Reading a nanobody's grip on a Cro/CI family regulator

Start with a glutamate. It sits in a loop of the target, a transcriptional regulator of the Cro/CI family from Planctomycetia, and five residues of the starting binder gather around it. What does such a residue ask of a partner, and what do its neighbours ask? Regulators of this family typically bind DNA through a helix-turn-helix fold. The binder is a nanobody, a single antibody domain that makes contact mostly through three loops, CDR1, CDR2 and CDR3. Every structure and every outcome here is computed: a structure prediction model judged the binding changes, and no laboratory has tested them.

Target sequence: MTADLNQQLGATIRQNRVLLGLSQEALGKRIGVTFQQIQKYEKGKNQVSLTTLVRLAEAFETTVGELVESALGKEKPESGGLSNRQMLELQKRLAKLKPHQLRGIKLLVHNLVDETD
Starting binder sequence: QVQLVESGGGVVQPGRSLRLSCAASGSIPNLIRMGWYRQAPGKQRELVASINALFGSTNYADSVKGRFTISRDNSKNTMYLQMNSLKPEDTAVYYCYARVVEVISPDDAEYYNYWGQGTQVTVSS

Predicted starting complex, target first:
């Protein structure tokens, strides 16, 4: 596994962990490693063993193959130009906005959509 | 709290099609998966189809492969089940579900299912 793949896999692990609201401690506990080991995986500093990949796939309720394909960037965009992952992250971030901030975002989006017609 | 509302159930003849919808009442935080279970009279509830919210992959029961298609509209927070070539054996109450991660403490979380109320599908001559 190349160093670039370790970094890509690490980014994928972090993205999915964050989307599920899991801390590094919580993910580590679920797959039987320390949070420091999760940190190293996410930064691409350690190779992820096959056993660890299986446990990560189980924690994300997916397959090893799908997890690796996502890391390689083979995930396909959904309708509207955002992937499922991107849409979930956006929804999570929007939910943290204060009411006046959200109103501003809604207005901007409305204006941009109307301009493209 | 997540609320799920199914629609699209009904009575149809064998060989016909139905499309079920499941709409969430709002954003679903920490979503892993959405899908459909069904329960026929006198039988256990069984998985019909699911879609992974993180990766987009689908899973189907053997009895429905090739006939049913699950899909999700990310912009509408709605999930669909297209049911083609319906058989009497497909008669059941169909339940939408959403599987989420609920954080219990900084180092602990639970995987939990929210369920809809169900919609009846009846396939008869």
């Amino acid at each position: 596994m190349t160093a670039d793949l370790n970094q890509q896999l690490g980014a994928t692990i972090r993205q999915n962990r964050v989307l599920l609201g899991l801390s590094q401690e919580a993910l580590g506990k679920r797959i039987g490693v320390t949070f420091q080991q999760i940190q190293k995986y996410e930064k691409g500093k350690n190779q992820v063993s096959l056993t660890t990949l299986v446990r990560l796939a189980e924690a994300f309720e997916t397959t090893v193959g799908e997890l690796v394909e996502s890391a390689l960037g083979k995930e396909k965009p959904e309708s509207g130009g955002l992937s499922n992952r991107q849409m979930l992250e956006l929804q999570k971030r929007l939910a943290k906005l204060k009411p006046h901030q959200l109103r501003g975002i809604k207005l901007l989006v409305h204006n941009l959509v109307d301009e493209t017609d | 709290q997540v609320q799920l509302v199914e629609s699209g159930g009904g009575v149809v003849q064998p060989g016909r099609s139905l499309r079920l919808s499941c709409a969430a009442s709002g954003s679903i935080p920490n979503l892993i998966r959405m899908g459909w279970y069904r329960q026929a009279p006198g039988k256990q509830r069984e998985l019909v189809a699911s879609i992974n919210a993180l990766f987009g992959s689908t899973n189907y029961a053997d009895s429905v492969k090739g006939r049913f298609t699950i899909s999700r509209d990310n912009s509408k927070n709605t999930m669909y089940l297209q049911m083609n070539s319906l058989k009497p054996e497909d008669t059941a109450v169909y339940y939408c579900y959403a599987r989420v991660v609920e954080v219990i403490s900084p180092d602990d979380a639970e995987y939990y299912n929210y369920w809809g109320q169900g919609t009846q599908v009846t396939v008869s001559s």

Residues are numbered sequentially along each chain. The glutamate is target E61. In the starting model, binder R33 and R99 form salt bridges with it, N52 hydrogen-bonds to its backbone, and I32 and Y111 pack against it. Nearby, binder L54 and F55 cover a greasy patch that includes target L19, L20, F60 and L67. CDR3 runs past target S23, E25 and R30. Each design below changes the current lead, and a swap is kept only if the prediction improves.

Problem: Y112 sits late in CDR3 of the starting binder. Is it true, as my colleague thinks, that the Y112V variant binds the target more poorly than the current lead?

Solution: Yes, your colleague is right, and the predicted loss is large. Y112 stays, although it has no steady contact with the target in the lead. With V112 the model no longer settles on a trustworthy placement of the binder. The swap removes a large aromatic ring, which may matter within the loop itself, but the contacts do not explain the result.

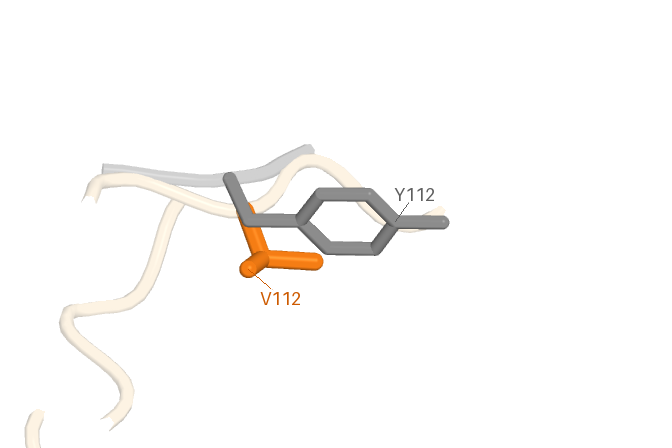
Y112V laid onto the earlier design's pose, with the old side chain in gray and the new one in orange; no target residue, which would be blue, is close enough to be drawn. In every panel, a dashed line is a polar contact in that particular model; a bond that most other predictions lack is treated as absent in the text.

Problem: V103 lies in the middle of CDR3. Comment on whether V103Q favours or disfavours binding to the target.

Solution: It strongly disfavours binding, according to the prediction, so V103 is kept. In the lead this valine only grazes target G21. Q103 puts a polar side chain where a greasy one was, and the modelled complex loses its definition. So slight a contact cannot account for so large a drop, and the cause remains open.

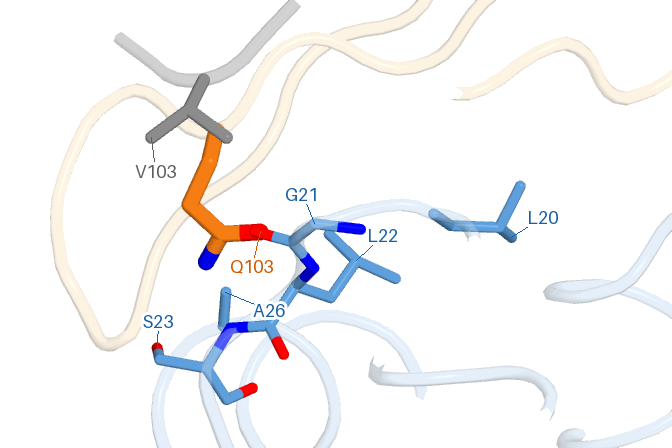
V103Q laid onto the earlier design's pose, near target L20, G21, L22, S23 and A26.

Problem: Y111 is another CDR3 tyrosine. How would Y111L change the binder's engagement with the target?

Solution: It weakens predicted engagement greatly, and the lead keeps Y111. That tyrosine packs on target R30, A59 and E61, and its side chain hydrogen-bonds to the backbone of A59. Leucine is greasy but has neither the ring nor the hydroxyl, so it cannot make that hydrogen bond. This probably contributes to the loss, though no reliable pose emerges to show what L111 does instead.

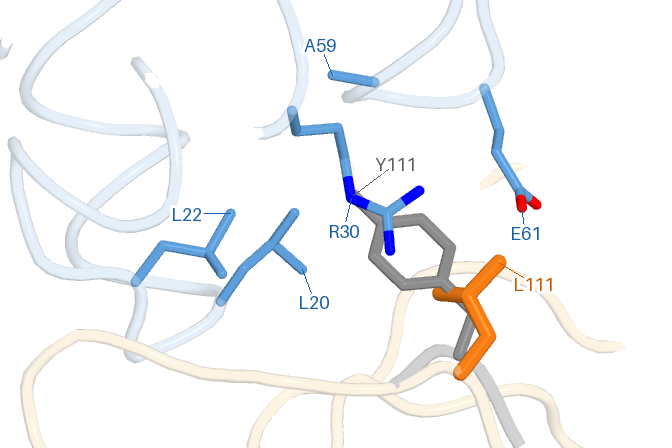
Y111L laid onto the earlier design's pose, near target L20, L22, R30, A59 and E61.

Problem: P106 is also in CDR3. With P106R, is binding to the target tightened or loosened?

Solution: Tightened, by the look of the prediction, and R106 joins the lead. Before the swap, the backbone of P106 hydrogen-bonds to target S23. R106 keeps that backbone bond, and its side chain now packs on target E25 and forms a salt bridge with it. A positive charge facing a negative one is the likely source of the gain.

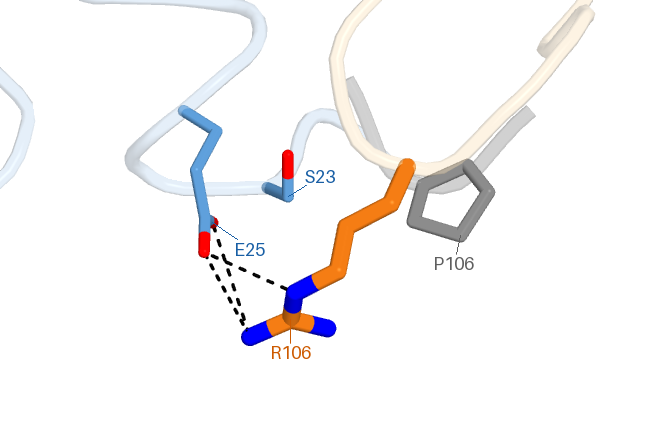
P106R beside target S23 and E25.

Problem: I104 is a neighbour of V103 in CDR3. Would the I104L variant hurt the binder's grip on the target?

Solution: Yes, it would weaken predicted binding by a wide margin, so I104 remains. The two side chains are alike in size and greasiness, and I104 has no steady contact with the target. Even so, the model cannot place the L104 variant dependably. Nothing at the interface accounts for this; the loop may be sensitive here, but that is a guess.

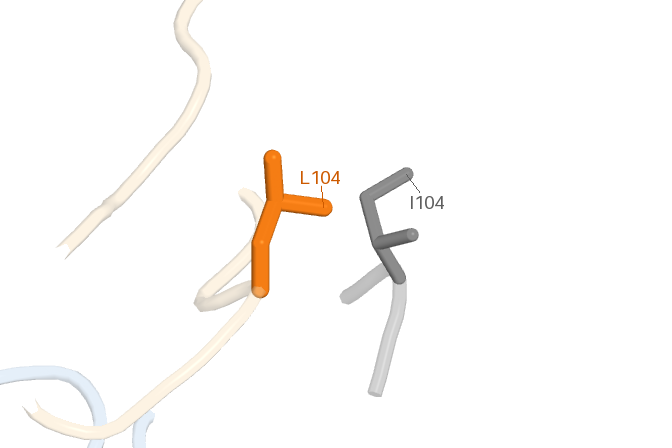
I104L laid onto the earlier design's pose; no target residue is close enough to be drawn.

Problem: Now take two swaps together, G56F in CDR2 and Y111N in CDR3. Is it true, as my colleague thinks, that the G56F/Y111N variant binds more poorly than the current lead?

Solution: No, predicted binding is comparable, and the lead stays as it was. G56 scarcely meets target E78, while F56 packs on N84. At the other site, N111 gives up the packing on R30, A59 and E61 and the bond to the backbone of A59, but hydrogen-bonds to R30 and E61. Gains at one or both positions may offset what the tyrosine gave; the pair cannot tell us which.

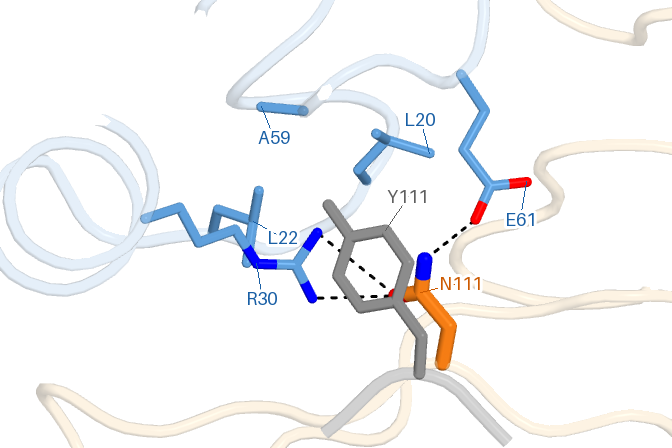
The Y111N part of the G56F/Y111N design, near target L20, L22, R30, A59 and E61.

Problem: Return to position 106, where the lead now carries arginine. Comment on whether R106L favours or disfavours binding.

Solution: It disfavours predicted binding heavily, and R106 is retained. The arginine's salt bridge with target E25 is out of reach for an uncharged leucine, which fits the direction of the change. It does not fully explain the size, because the original P106 had no charge either and still gave a well-defined complex. With L106 the pose is uncertain.

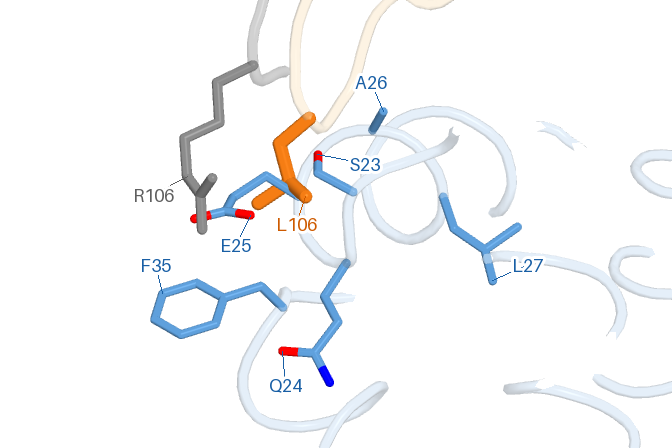
R106L laid onto the earlier design's pose, near target S23, Q24, E25, A26, L27 and F35.

Problem: S57 closes the part of CDR2 that meets the target. How would S57P change the binder's engagement?

Solution: Predicted engagement is much weaker, and S57 stays. The serine hydrogen-bonds to target E66. Proline's side chain has no polar group to replace that bond, which may be part of the trouble. The model offers no dependable arrangement for P57.

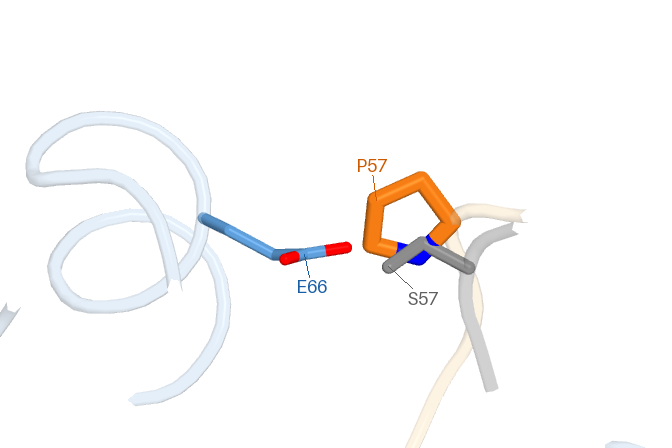
S57P laid onto the earlier design's pose, near target E66.

Problem: N52 is in CDR2, among the residues gathered around target E61. With N52L, is binding tightened or loosened?

Solution: Loosened, and severely, by the look of the prediction; the lead keeps N52. The asparagine side chain hydrogen-bonds to the backbone of E61. Leucine is of similar size but has no polar group, so that bond cannot form, a plausible reason for the loss. Where L52 would sit is not clear from the model.

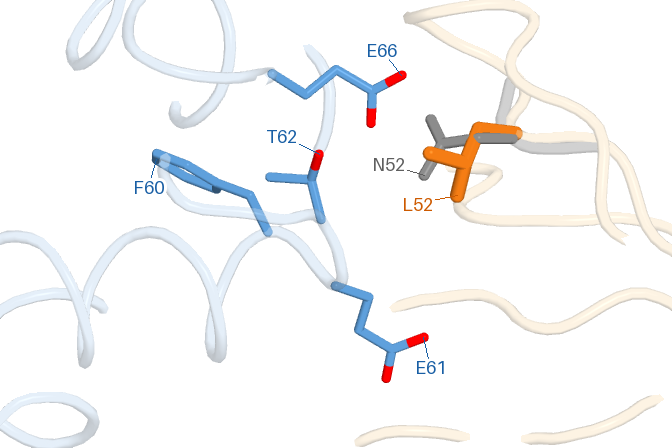
N52L laid onto the earlier design's pose, near target F60, E61, T62 and E66.

Problem: Two swaps again, S57H in CDR2 and Y111N in CDR3. Would the S57H/Y111N variant hurt the binder's grip?

Solution: Yes, predicted binding falls far below the current lead, which is unchanged. H57 packs on target E66 but loses the serine's hydrogen bond to it. N111 makes the same bonds to R30 and E61 that it made alongside F56, where the prediction held level. That casts suspicion on S57H, but F56 might have been compensating for N111, so the blame stays shared.

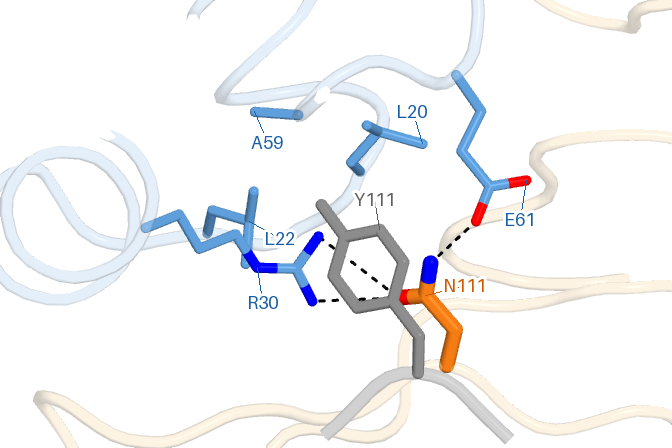
The Y111N part of the S57H/Y111N design, near target L20, L22, R30, A59 and E61.

Problem: D107 and D108 are adjacent acids in CDR3. Is it true, as my colleague thinks, that the D107A/D108E variant binds more poorly than the current lead?

Solution: No, it is predicted to bind more strongly, and both swaps enter the lead. D107 packs on target E25, and A107 still does, now without a negative charge beside another. E108 lightly touches K29 as well as A26, where D108 reached only A26. R106 gives up its packing on E25. Less repulsion at E25 is a reasonable inference, but the swaps came together and the credit cannot be divided.

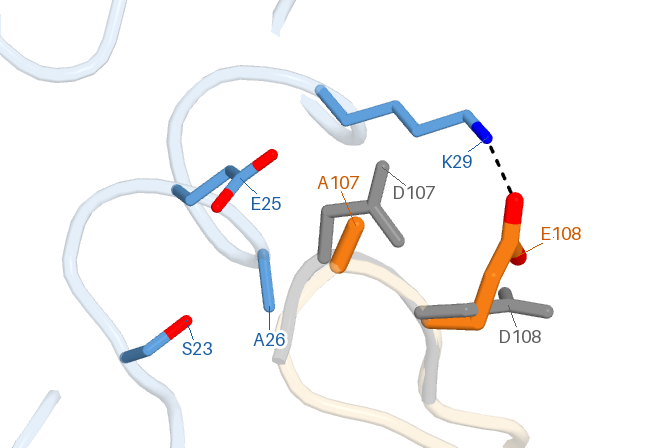
D107A/D108E near target S23, E25, A26 and K29.

Problem: F55 sits in CDR2, over the target's greasy patch. Comment on whether F55N favours or disfavours binding.

Solution: It disfavours predicted binding by a large margin, so F55 is kept. The phenylalanine packs on target N16, T62, E66, L67 and S70. Asparagine is smaller and polar, and probably cannot fill the same space or suit the greasy part of it. The model finds no clear pose with N55.

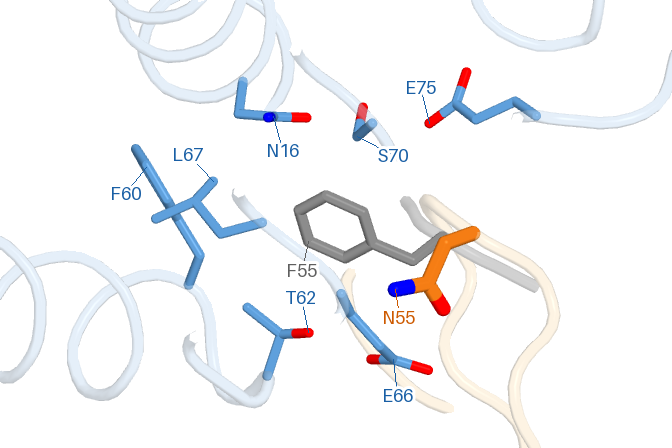
F55N laid onto the earlier design's pose, near target N16, F60, T62, E66, L67, S70 and E75.

Problem: Consider L54F in CDR2 together with Y111Q in CDR3. How would L54F/Y111Q change the binder's engagement?

Solution: It weakens predicted engagement sharply, and neither swap is adopted. L54 packs on target N16, L19 and L20, and phenylalanine may be too bulky for that spot. Y111 packs on R30, A59 and E61 and hydrogen-bonds to R30 and to the backbone of A59; glutamine lacks the ring. Either change could be responsible, and with no firm pose the two cannot be separated.

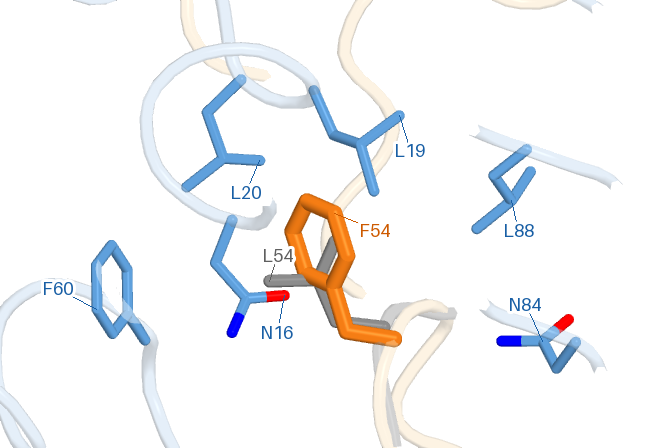
The L54F part of the L54F/Y111Q design laid onto the earlier design's pose, near target N16, L19, L20, F60, N84 and L88.

Problem: Next, V101G and A107V, both in CDR3. With V101G/A107V, is binding tightened or loosened?

Solution: Loosened considerably, by the look of the prediction; V101 and A107 stay. V101 packs on target L20 and L22, and glycine has no side chain with which to do so. A107 packs on E25, where valine is bulkier. The lost greasy contact is a likely contributor, but the design does not isolate it, and its pose is doubtful.

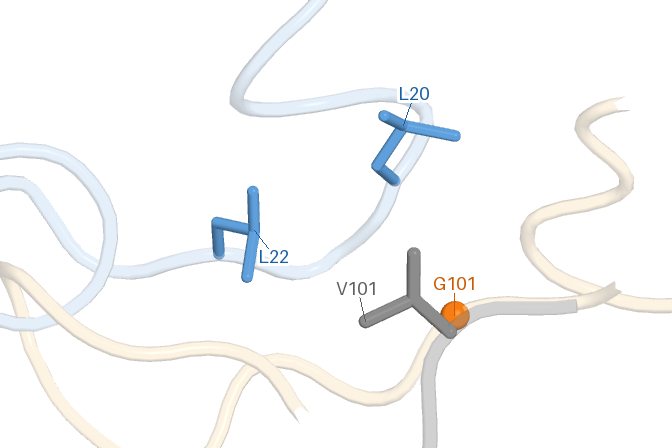
The V101G part of the V101G/A107V design laid onto the earlier design's pose, near target L20 and L22.

Problem: Position 107 can be examined by itself. Would the A107S variant hurt the binder's grip?

Solution: No, predicted binding should hold steady, and with no improvement the lead keeps A107. Both residues pack on target E25. Serine is nearly as small as alanine and likewise uncharged, which probably explains why so little changes.

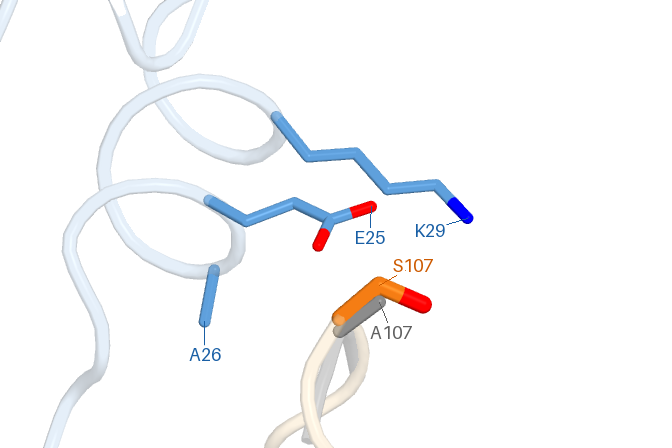
A107S near target E25, A26 and K29.

Problem: Back to N52, this time with an acid. Is it true, as my colleague thinks, that N52D binds more poorly than the current lead?

Solution: Yes, your colleague is right, and the predicted drop is large; N52 remains. Its side chain hydrogen-bonds to the backbone of target E61. Aspartate is almost the same size but negatively charged, and a negative charge close to E61 is likely unwelcome. The modelled binder has no settled position with D52.

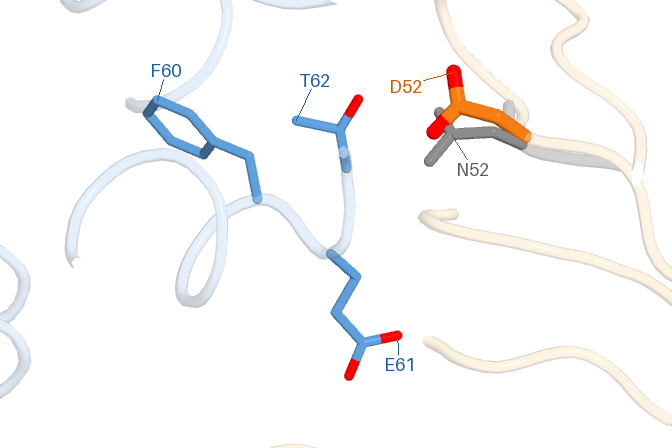
N52D laid onto the earlier design's pose, near target F60, E61 and T62.

Problem: R99 is at the start of the CDR3 contacts. Comment on whether R99Y favours or disfavours binding.

Solution: It disfavours predicted binding very markedly, and R99 is kept. The arginine packs on target E61 and forms a salt bridge with it. Tyrosine could offer a ring, but no positive charge to answer the glutamate, which is the probable weakness. The prediction gives no trustworthy view of Y99.

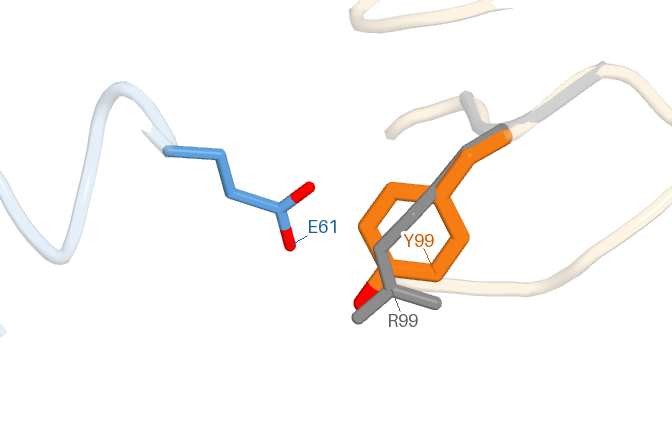
R99Y laid onto the earlier design's pose, near target E61.

Problem: I32 is in CDR1, beside R33. How would I32L change the binder's engagement?

Solution: It strengthens predicted engagement, and L32 enters the lead. I32 packs on target L20 and E61; L32 keeps both and adds F60. Elsewhere, N52 gains a hydrogen bond to the backbone of F60, and L54 now packs on F60 too. The side chains are equally greasy, so the extra contact around F60 is the likeliest reason for the gain.

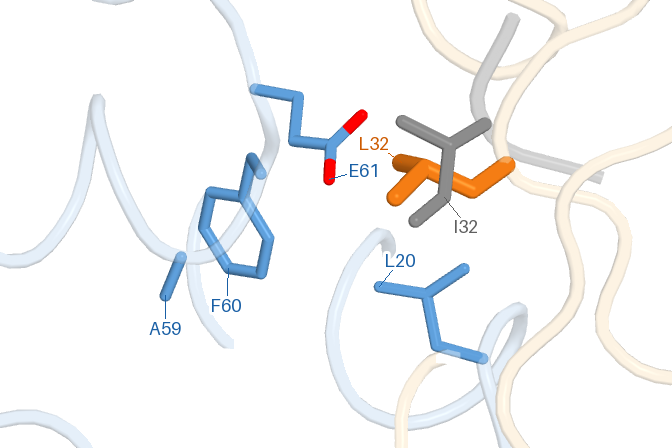
I32L near target L20, A59, F60 and E61.

The best design overall is therefore the starting binder with I32L, P106R, D107A and D108E. It is predicted to bind far better than the start, in a confidently modelled complex.

Final binder sequence: QVQLVESGGGVVQPGRSLRLSCAASGSIPNLLRMGWYRQAPGKQRELVASINALFGSTNYADSVKGRFTISRDNSKNTMYLQMNSLKPEDTAVYYCYARVVEVISRAEAEYYNYWGQGTQVTVSS

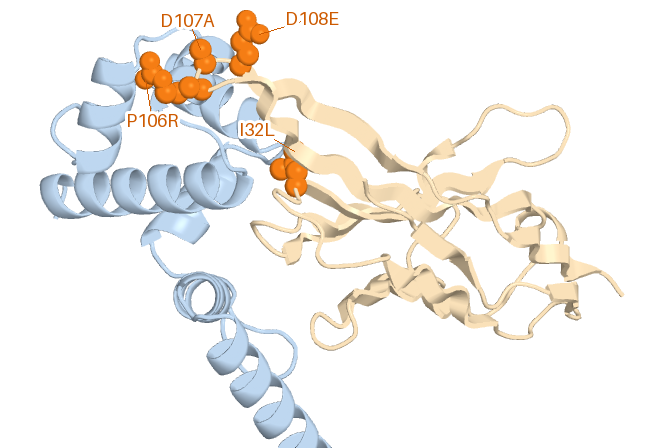
The whole final complex, target in pale blue and binder in pale orange, with the side chains that differ from the start shown as orange spheres.

What does this target want from a binder? The predictions favor positive charge facing E61: R99 did not tolerate tyrosine, and R33, never varied, makes the same kind of salt bridge. At 52 they favor a neutral, polar asparagine, since both leucine and aspartate fared badly. Over the greasy patch they favor a large aromatic at 55 and leucine at 32; leucine at 54 and valine at 101 also look suited, though those two were tested only in pairs. Serine suits 57, beside E66. Facing E25, arginine is favored at 106, and a small, uncharged residue serves at 107. E108, which pairs with K29 in the final model, arrived with A107, so its own worth is unproven. Y111 looks valuable, yet asparagine there held level in one pairing. Avoid adding negative charge near E61 or stripping greasy bulk from 55, and leave Y112, V103 and I104 alone, even though their few contacts do not reveal why they matter.